The binder covers a surface of the ribosomal silencing factor RsfS, from a Verrucomicrobiales bacterium, where strands and helices present aromatic and aliphatic side chains beside a glycine-containing loop and several charged residues. The binder is a helical minibinder of 82 residues.

Target sequence: MPNKTPETAPRQLAILCAELADKVKAEDVRVLDVRGVSGVTDYFVLATGNNEPHVRAIWNEIARRTKELHLTTTRNPEGARSGKWVVLDFYDVVVHVLHRDQRTEYDLDALWNDAPTVPLPFIEKATA

Starting binder sequence: NILKEALKAIYSLMKDKPLFEAPSEEAKVFLEKFKEEKEDFAKRAREAIDEDDEDAQEIEKVLKTLFERVIERLEEKIKEAQ

Co-folded model of the target and the binder:
Amino acid sequence: MPNKTPETAPRQLAILCAELADKVKAEDVRVLDVRGVSGVTDYFVLATGNNEPHVRAIWNEIARRTKELHLTTTRNPEGARSGKWVVLDFYDVVVHVLHRDQRTEYDLDALWNDAPTVPLPFIEKATA
Amino acid sequence: NILKEALKAIYSLMKDKPLFEAPSEEAKVFLEKFKEEKEDFAKRAREAIDEDDEDAQEIEKVLKTLFERVIERLEEKIKEAQ
């Protein structure tokens, strides 16, 4: 029998992480539903910081709030102090917080363009 | 760019869903091959990335973490199938 709330819990966590990133003014916030394309995780959360202190503020807010909710990462985000690229791995949700330069350089959006985007009504984006 | 190549290799394996959903003896072979890719990446990164290039060093750590996450998932799925 599948989990009681397998789809709902990871999706809700991904949306929460996106909301927290948006609350501290992260740019280009997206949630990707990778359940149909990945064997490793269910959701990616992407968020962009304008500079190193901003990247740190974004991931620290996510980490602070998820710790209050007793949500445990699978790994220590020790490399996260760089302010360039931080990964928070909650097993079924993987959060990527990147400096704008790294977001452009590594283009995770293009690498996962086969994954649906989860609607985030609290974020309005200009149409390209 | 060794870092972009590593990221593409990691994501390519993540996208091989059947490998994780119905692992077989083939999955064990892929697991060992991917562990070798991680080690090769580590060696090439040490040779290619200057000790003064902090940005590249931190990105290398991120990629190493992603390698390890894929390895752990495949190991878990193989163990469950036994």

All structures and outcomes here come from computational predictions assessed at the interface, and none is measured. Each variant is made from, and compared with, the best design so far, called the parent.

## Variant 1: F20L

Is the F20L variant expected to keep, gain or lose binding to the target? It is likely to lose a great deal, so the parent stays.

Phe20, in binder helix 2, rests against the target's loop residues Gly39 and Val40. Leucine still reaches both, so the contacts alone do not explain the loss. A flat aromatic ring may cover the exposed backbone around a glycine better than a branched side chain does.

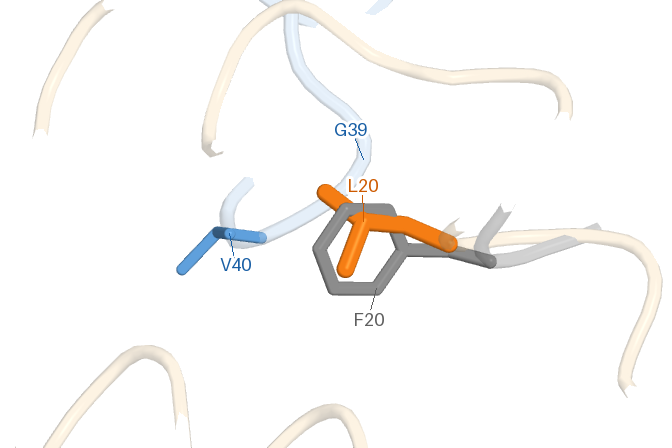
F20L beside target Gly39 and Val40, with the old side chain in gray, the new one in orange and target residues in blue. Throughout, dashed lines are the polar contacts of just the one model drawn; some don't hold up in repeat predictions, and the text doesn't count them.

## Variant 2: Y11T

Does Y11T reduce the binder's affinity for the target? No, predicted affinity increases, and this variant becomes the parent.

In binder helix 1, Tyr11 lies against target Leu108, Leu111 and Trp112. The smaller threonine touches only Trp112, while binder Leu7 now reaches target Leu108, suggesting that the tyrosine crowds this hydrophobic patch. The backbone of binder Met14 also gains a hydrogen bond to target Ser38, but that bond appears with F20L too and does not ensure a gain.

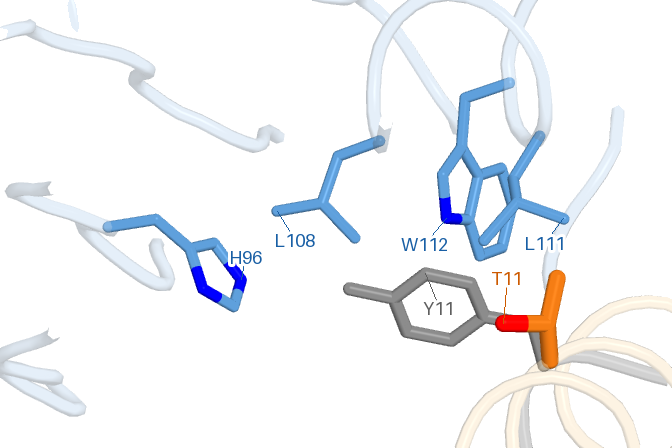
Y11T with target His96, Leu108, Leu111 and Trp112.

## Variant 3: K61F/E72P

Does the K61F/E72P variant bind more tightly than the parent? No, it is predicted to bind far less tightly, and it is dropped.

In the parent's helix 4, Lys61 touches target Glu78 and Glu72 forms a salt bridge with target Arg75. The variant cannot be placed reliably on the target, so its contacts are unknown. Proline removes the charge and lacks the backbone amide hydrogen that a helix uses, making it a plausible culprit, but neither mutation is tested alone.

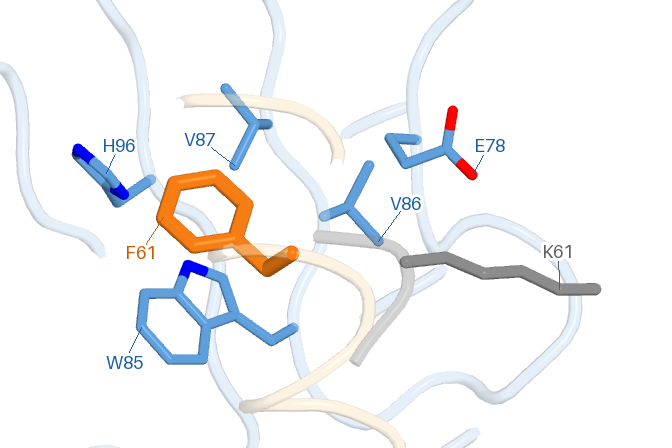
K61F, with the variant laid onto the parent's pose, near target Glu78, Trp85, Val87 and His96.

## Variant 4: K61R/R69M

In the computational model, does K61R/R69M tighten or loosen the complex? Neither; it holds about as well, and the parent stays.

Arg69, in binder helix 4, forms a salt bridge with target Asp89 and hydrogen bonds to the backbone of target Val40 and Tyr91. Methionine merely touches Asp89. Binder Arg73 takes over the bonds to Asp89 and the Tyr91 backbone while releasing target Gly39, an exchange that may offset the loss. At binder position 61, arginine does not maintain lysine's contact with target Glu78.

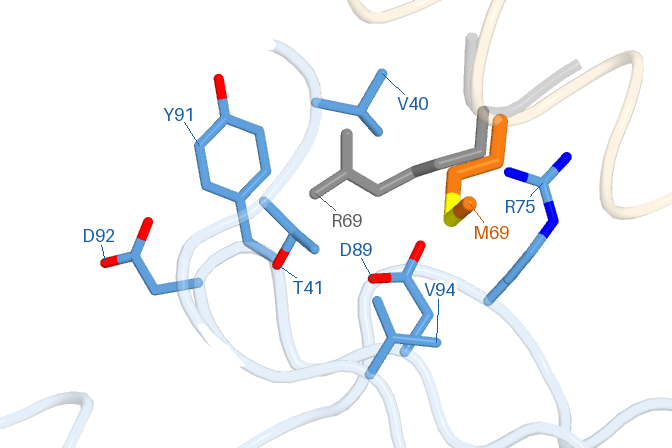
R69M among target residues including Val40, Arg75, Asp89 and Tyr91.

## Variant 5: L7F

Gain, loss or no change from L7F? Essentially no change in predicted binding, so the binder keeps Leu7.

At this helix 1 position, leucine and phenylalanine both meet target Trp85, Tyr106, Leu108 and Leu111. Elsewhere, binder Lys61 loses touch with target Glu78. The hydrophobic patch appears to accept the larger ring without rewarding it.

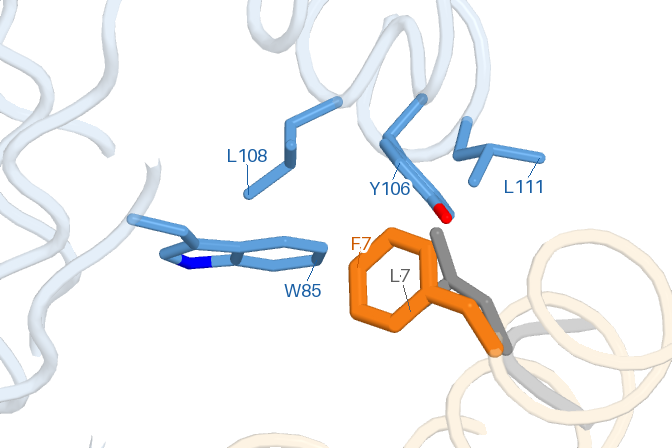
L7F with target Trp85, Tyr106, Leu108 and Leu111.

## Variant 6: L3V/F20L

Should we expect L3V/F20L to keep, gain or lose binding? A large loss is predicted, and neither mutation is kept.

In binder helix 1, Val3 preserves leucine's contact with target Tyr106, but Lys4 leaves target Glu105 and Tyr106, and Leu7 leaves target Leu111. Binder Leu20 touches target Gly39 and misses Val40. New contacts, including a hydrogen bond from binder Asn1 to target Glu105, evidently do not compensate. F20L is costly alone and could explain the result, leaving the effect of L3V uncertain.

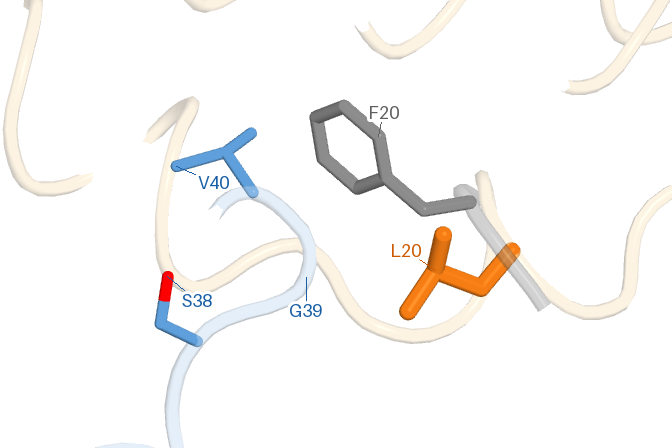
F20L beside target Ser38, Gly39 and Val40.

## Variant 7: K17N

Does K17N lower affinity for the target? Yes, computed affinity falls sharply, and the parent stays.

Lys17, in binder helix 2, runs along target Gly36, Val37 and Ser38 and donates a hydrogen bond to the backbone of target Arg35. Asparagine gives up all of this and touches only target Gly39. Although it can donate hydrogen bonds, it is probably too short to span the loop.

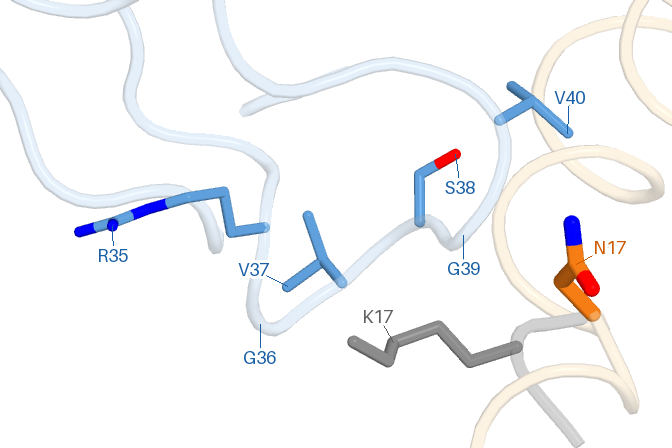
K17N along the target loop from Arg35 to Val40.

## Variant 8: K17L/R69K

Does K17L/R69K hold the target more tightly than the parent does? No, less tightly in the model, so it is set aside.

Binder Leu17, like asparagine, reaches only target Gly39. Binder Phe20 loses its hold on the same loop, although binder Lys15 and Pro18 gain contacts there. In helix 4, Lys69 keeps the salt bridge to target Asp89 and the bond to the Tyr91 backbone, but loses the bond to Val40. The altered grip on the loop is a plausible cause, though the two mutations are not separated.

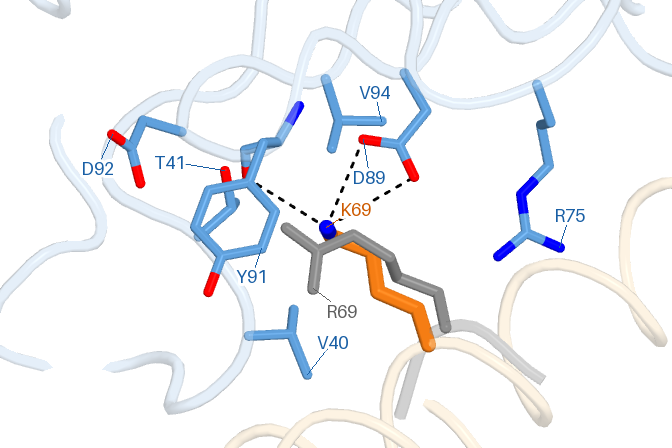
R69K with target residues including Val40, Asp89, Tyr91 and Val94.

## Variant 9: E68D/R69I

Does E68D/R69I tighten or loosen the modelled complex? It tightens it, and both mutations join Y11T in the new parent.

Position 68 of binder helix 4 only grazes target Arg75, whether as glutamate or aspartate. Ile69 gives up arginine's polar bonds and sits against target Arg75 and Asp89. Binder Arg73 again releases target Gly39 and takes over the bonds to Asp89 and the Tyr91 backbone, while binder Leu63 leaves target Trp85.

The same Arg73 switch brings no gain in K61R/R69M, so it is unlikely to be the whole explanation. Isoleucine's compact shape may fit better, but a contribution from E68D cannot be excluded.

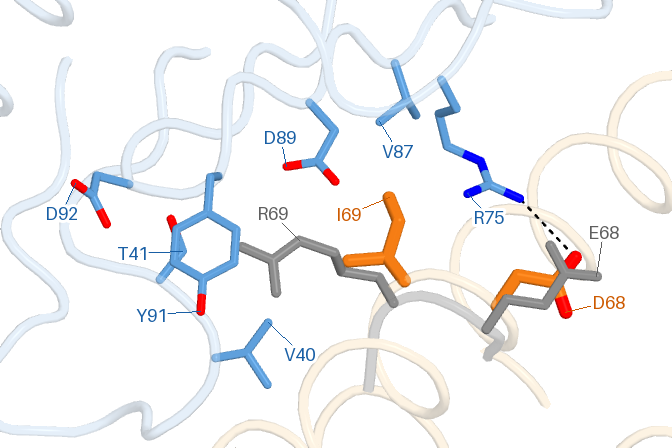
E68D/R69I with target residues including Val40, Arg75, Asp89 and Tyr91.

## Variant 10: K35Q/E72D

Does K35Q/E72D bring a gain, a loss or no change? No real change is predicted, and the parent stays.

Position 35, in binder helix 3, has no lasting contact with the target as lysine or glutamine. In helix 4, Asp72 preserves glutamate's salt bridge to target Arg75, whose flexible side chain can presumably accommodate the shorter acid.

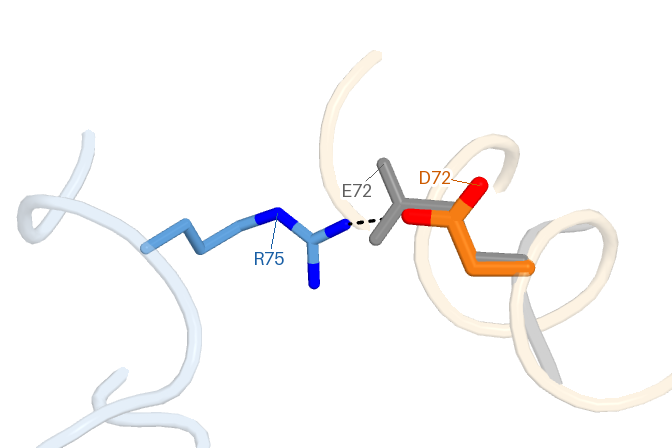
E72D beside target Arg75.

## Variant 11: V62F

Is V62F likely to keep, gain or lose binding? It is expected to lose binding and is not carried forward.

Val62, in binder helix 4, sits against Trp85 on a target strand. Phenylalanine additionally reaches target Val87 and His96, but binder Leu7 loses Trp85 and binder Leu66 loses Val87. The ring seems to displace neighbors that already fit well.

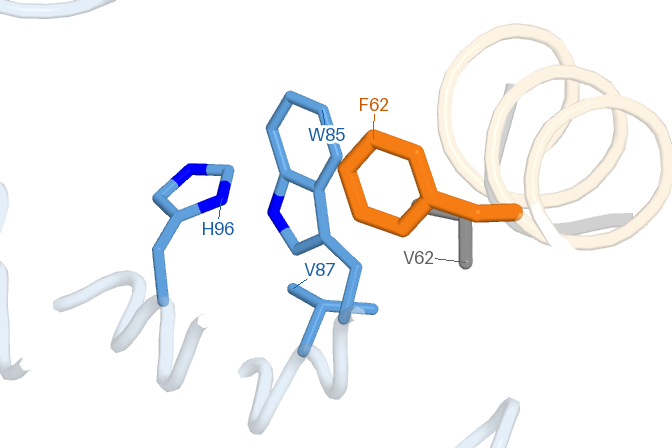
V62F with target Trp85, Val87 and His96.

## Variant 12: F20Y

Does F20Y weaken the binder's affinity? No, predicted affinity seems steady, and the parent keeps Phe20.

Tyrosine covers target Gly39 and Val40 as phenylalanine does, and binder Leu63 regains target Trp85. Set beside F20L, this supports the inference that the loop favors an aromatic ring, with no evident benefit from the added hydroxyl.

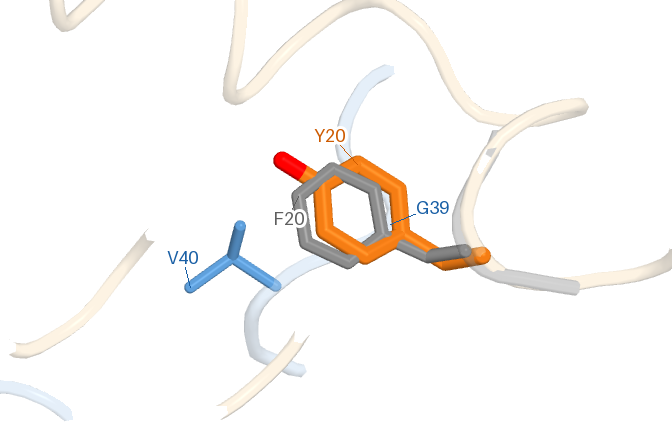
F20Y beside target Gly39 and Val40.

## Variant 13: M14Q

Does the M14Q variant bind more tightly than the parent? No, about as tightly by prediction, so it is not adopted.

Met14, in binder helix 1, lies against target Val40 and Trp112, and its backbone forms hydrogen bonds with target Ser38 and Gly39. Glutamine retains all but the Ser38 bond, and binder Val70 gains contact with Val40. A polar side chain of similar length apparently serves as well.

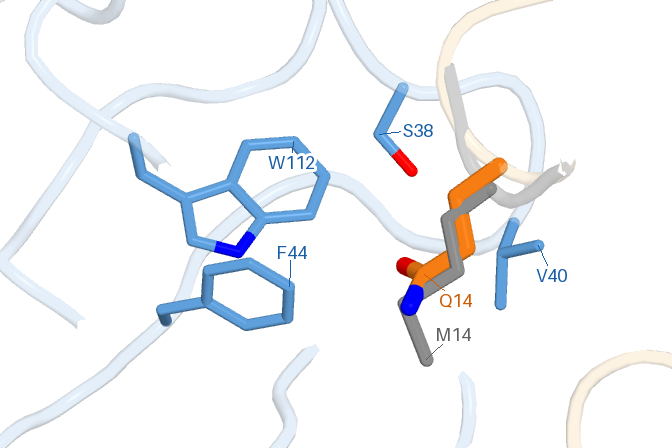
M14Q with target Ser38, Val40, Phe44 and Trp112.

## Variant 14: T65F

In the model, does T65F tighten or loosen the complex? Neither to any clear degree, and the parent stays.

Thr65, in binder helix 4, only brushes target Arg75. Phenylalanine makes fuller contact with Arg75 and extends to target Glu78 and Val87. The contacts do not explain why this brings no gain, though a partly charged surface may offer little to a nonpolar ring.

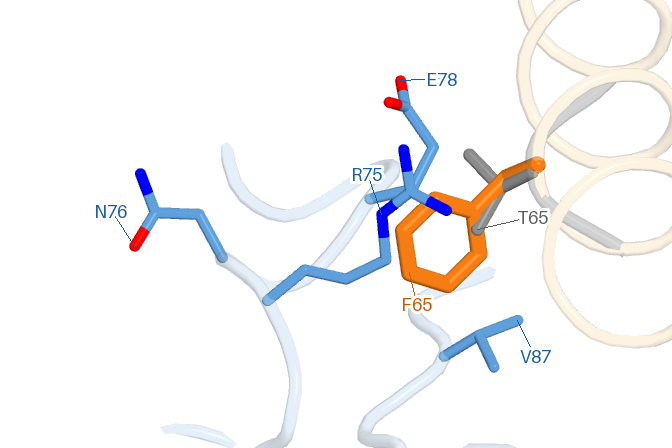
T65F with target Arg75, Asn76, Glu78 and Val87.

## Variant 15: K4Y

Gain, loss or no change from K4Y? Computed binding is about the same, so the binder keeps Lys4.

This helix 1 lysine touches target Tyr106 and forms a salt bridge with target Glu105; tyrosine keeps only the Tyr106 contact. Meanwhile, binder Leu63 and Leu66 reach target Trp85, and binder Thr65 gains a hydrogen bond to target Glu78. The salt bridge may be worth little, or these additions may balance its loss.

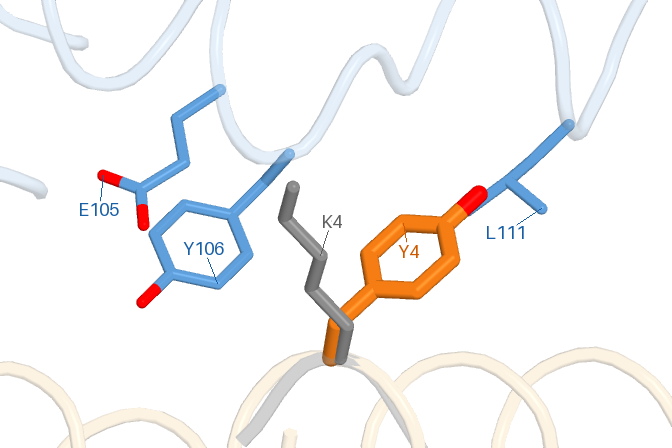
K4Y with target Glu105, Tyr106 and Leu111.

## Variant 16: M14Y/E76D

Would M14Y/E76D be expected to keep, gain or lose binding? It is likely to keep it, and the parent is unchanged.

Binder Tyr14 retains methionine's contacts and backbone bonds and also reaches target Phe44. In helix 4, Asp76 keeps glutamate's hydrogen bond to target Tyr91 and now rests against that residue. Other contacts shift both ways, with binder Val70 gaining target Val40 and binder Ile59 losing target Gln102, for example. The preserved hydrogen bonds may explain the steady result.

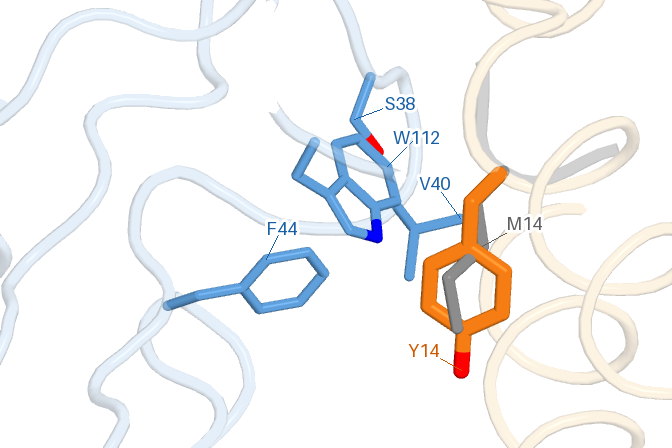
M14Y with target Ser38, Val40, Phe44 and Trp112.

## Variant 17: A6G

Does A6G reduce affinity for the target? No, modelled affinity stays about level, and the parent is retained.

Neither alanine nor glycine at this position in binder helix 1 engages the target consistently. Binder Leu63, Thr65 and Val70 pick up contacts with target Trp85, Glu78 and Val40, respectively, as they do in other neutral variants. Glycine generally destabilizes helices, but no cost shows at this interface.

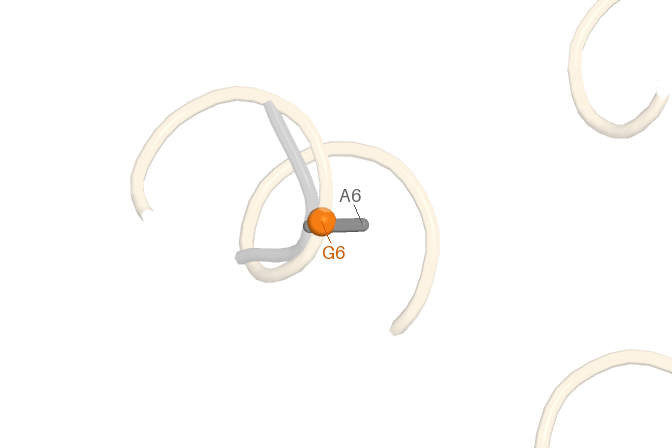
A6G, with no target residue close enough to be drawn.

## Variant 18: M14D

Is the M14D variant a tighter binder than the parent? No, it is predicted to bind about as tightly, and the parent stays.

Binder Asp14 keeps the backbone bond to target Gly39 and the contacts with Val40 and Trp112, and now bonds to target Ser38 through its side chain. Binder Leu63 and Leu66 gain target Trp85, and binder Val70 gains Val40. Since methionine, glutamine, tyrosine and aspartate all appear acceptable, the shared backbone bond probably matters more than the side chain.

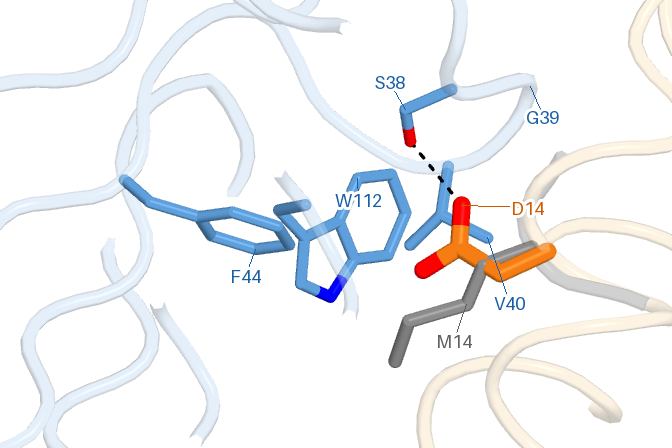
M14D with target Ser38, Gly39, Val40, Phe44 and Trp112.

## What the predictions favor

The best design overall is Y11T/E68D/R69I, which has a confidently modelled interface and is predicted to bind better than the starting design.

Final binder sequence: NILKEALKAITSLMKDKPLFEAPSEEAKVFLEKFKEEKEDFAKRAREAIDEDDEDAQEIEKVLKTLFDIVIERLEEKIKEAQ

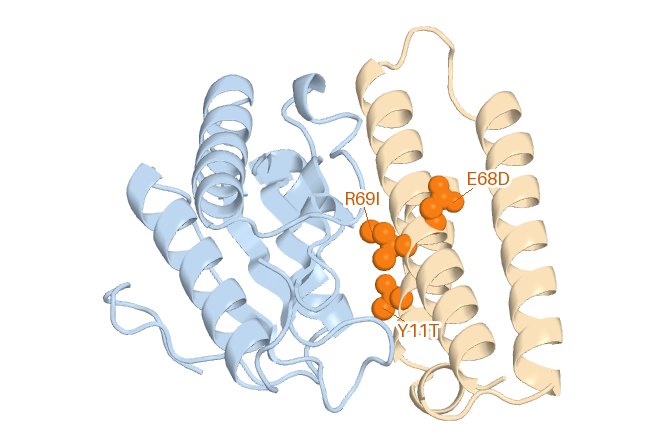
The whole final complex, with the target in pale blue, the binder in pale orange and the side chains that differ from the start as orange spheres.

The clearest preferences lie along the target loop from Arg35 to Val40. Here the predictions favor a long hydrogen-bond donor, lysine, at binder position 17 and an aromatic ring, phenylalanine or tyrosine, at position 20. Binder position 14 holds the loop through its backbone and accepts varied side chains.

Against the target's hydrophobic patch of Trp85, Tyr106, Leu108, Leu111 and Trp112, moderate size is favored. On the binder, threonine does better than tyrosine at position 11, valine does better than phenylalanine at 62, and leucine does as well as phenylalanine at 7.

Facing target Arg75, Asp89 and Tyr91, the favored binder has Ile69 together with Asp68, with Arg73 supplying the salt bridge to Asp89. Either acidic side chain appears to serve at binder positions 72 and 76, paired with target Arg75 and Tyr91, respectively.

The predictions argue against shortening binder Lys17, replacing the ring at position 20 with leucine, putting bulky rings at 11 or 62 and, less certainly, placing proline within helix 4. Above all, they favor a binder that keeps its hold on the target loop and covers the hydrophobic patch without crowding it.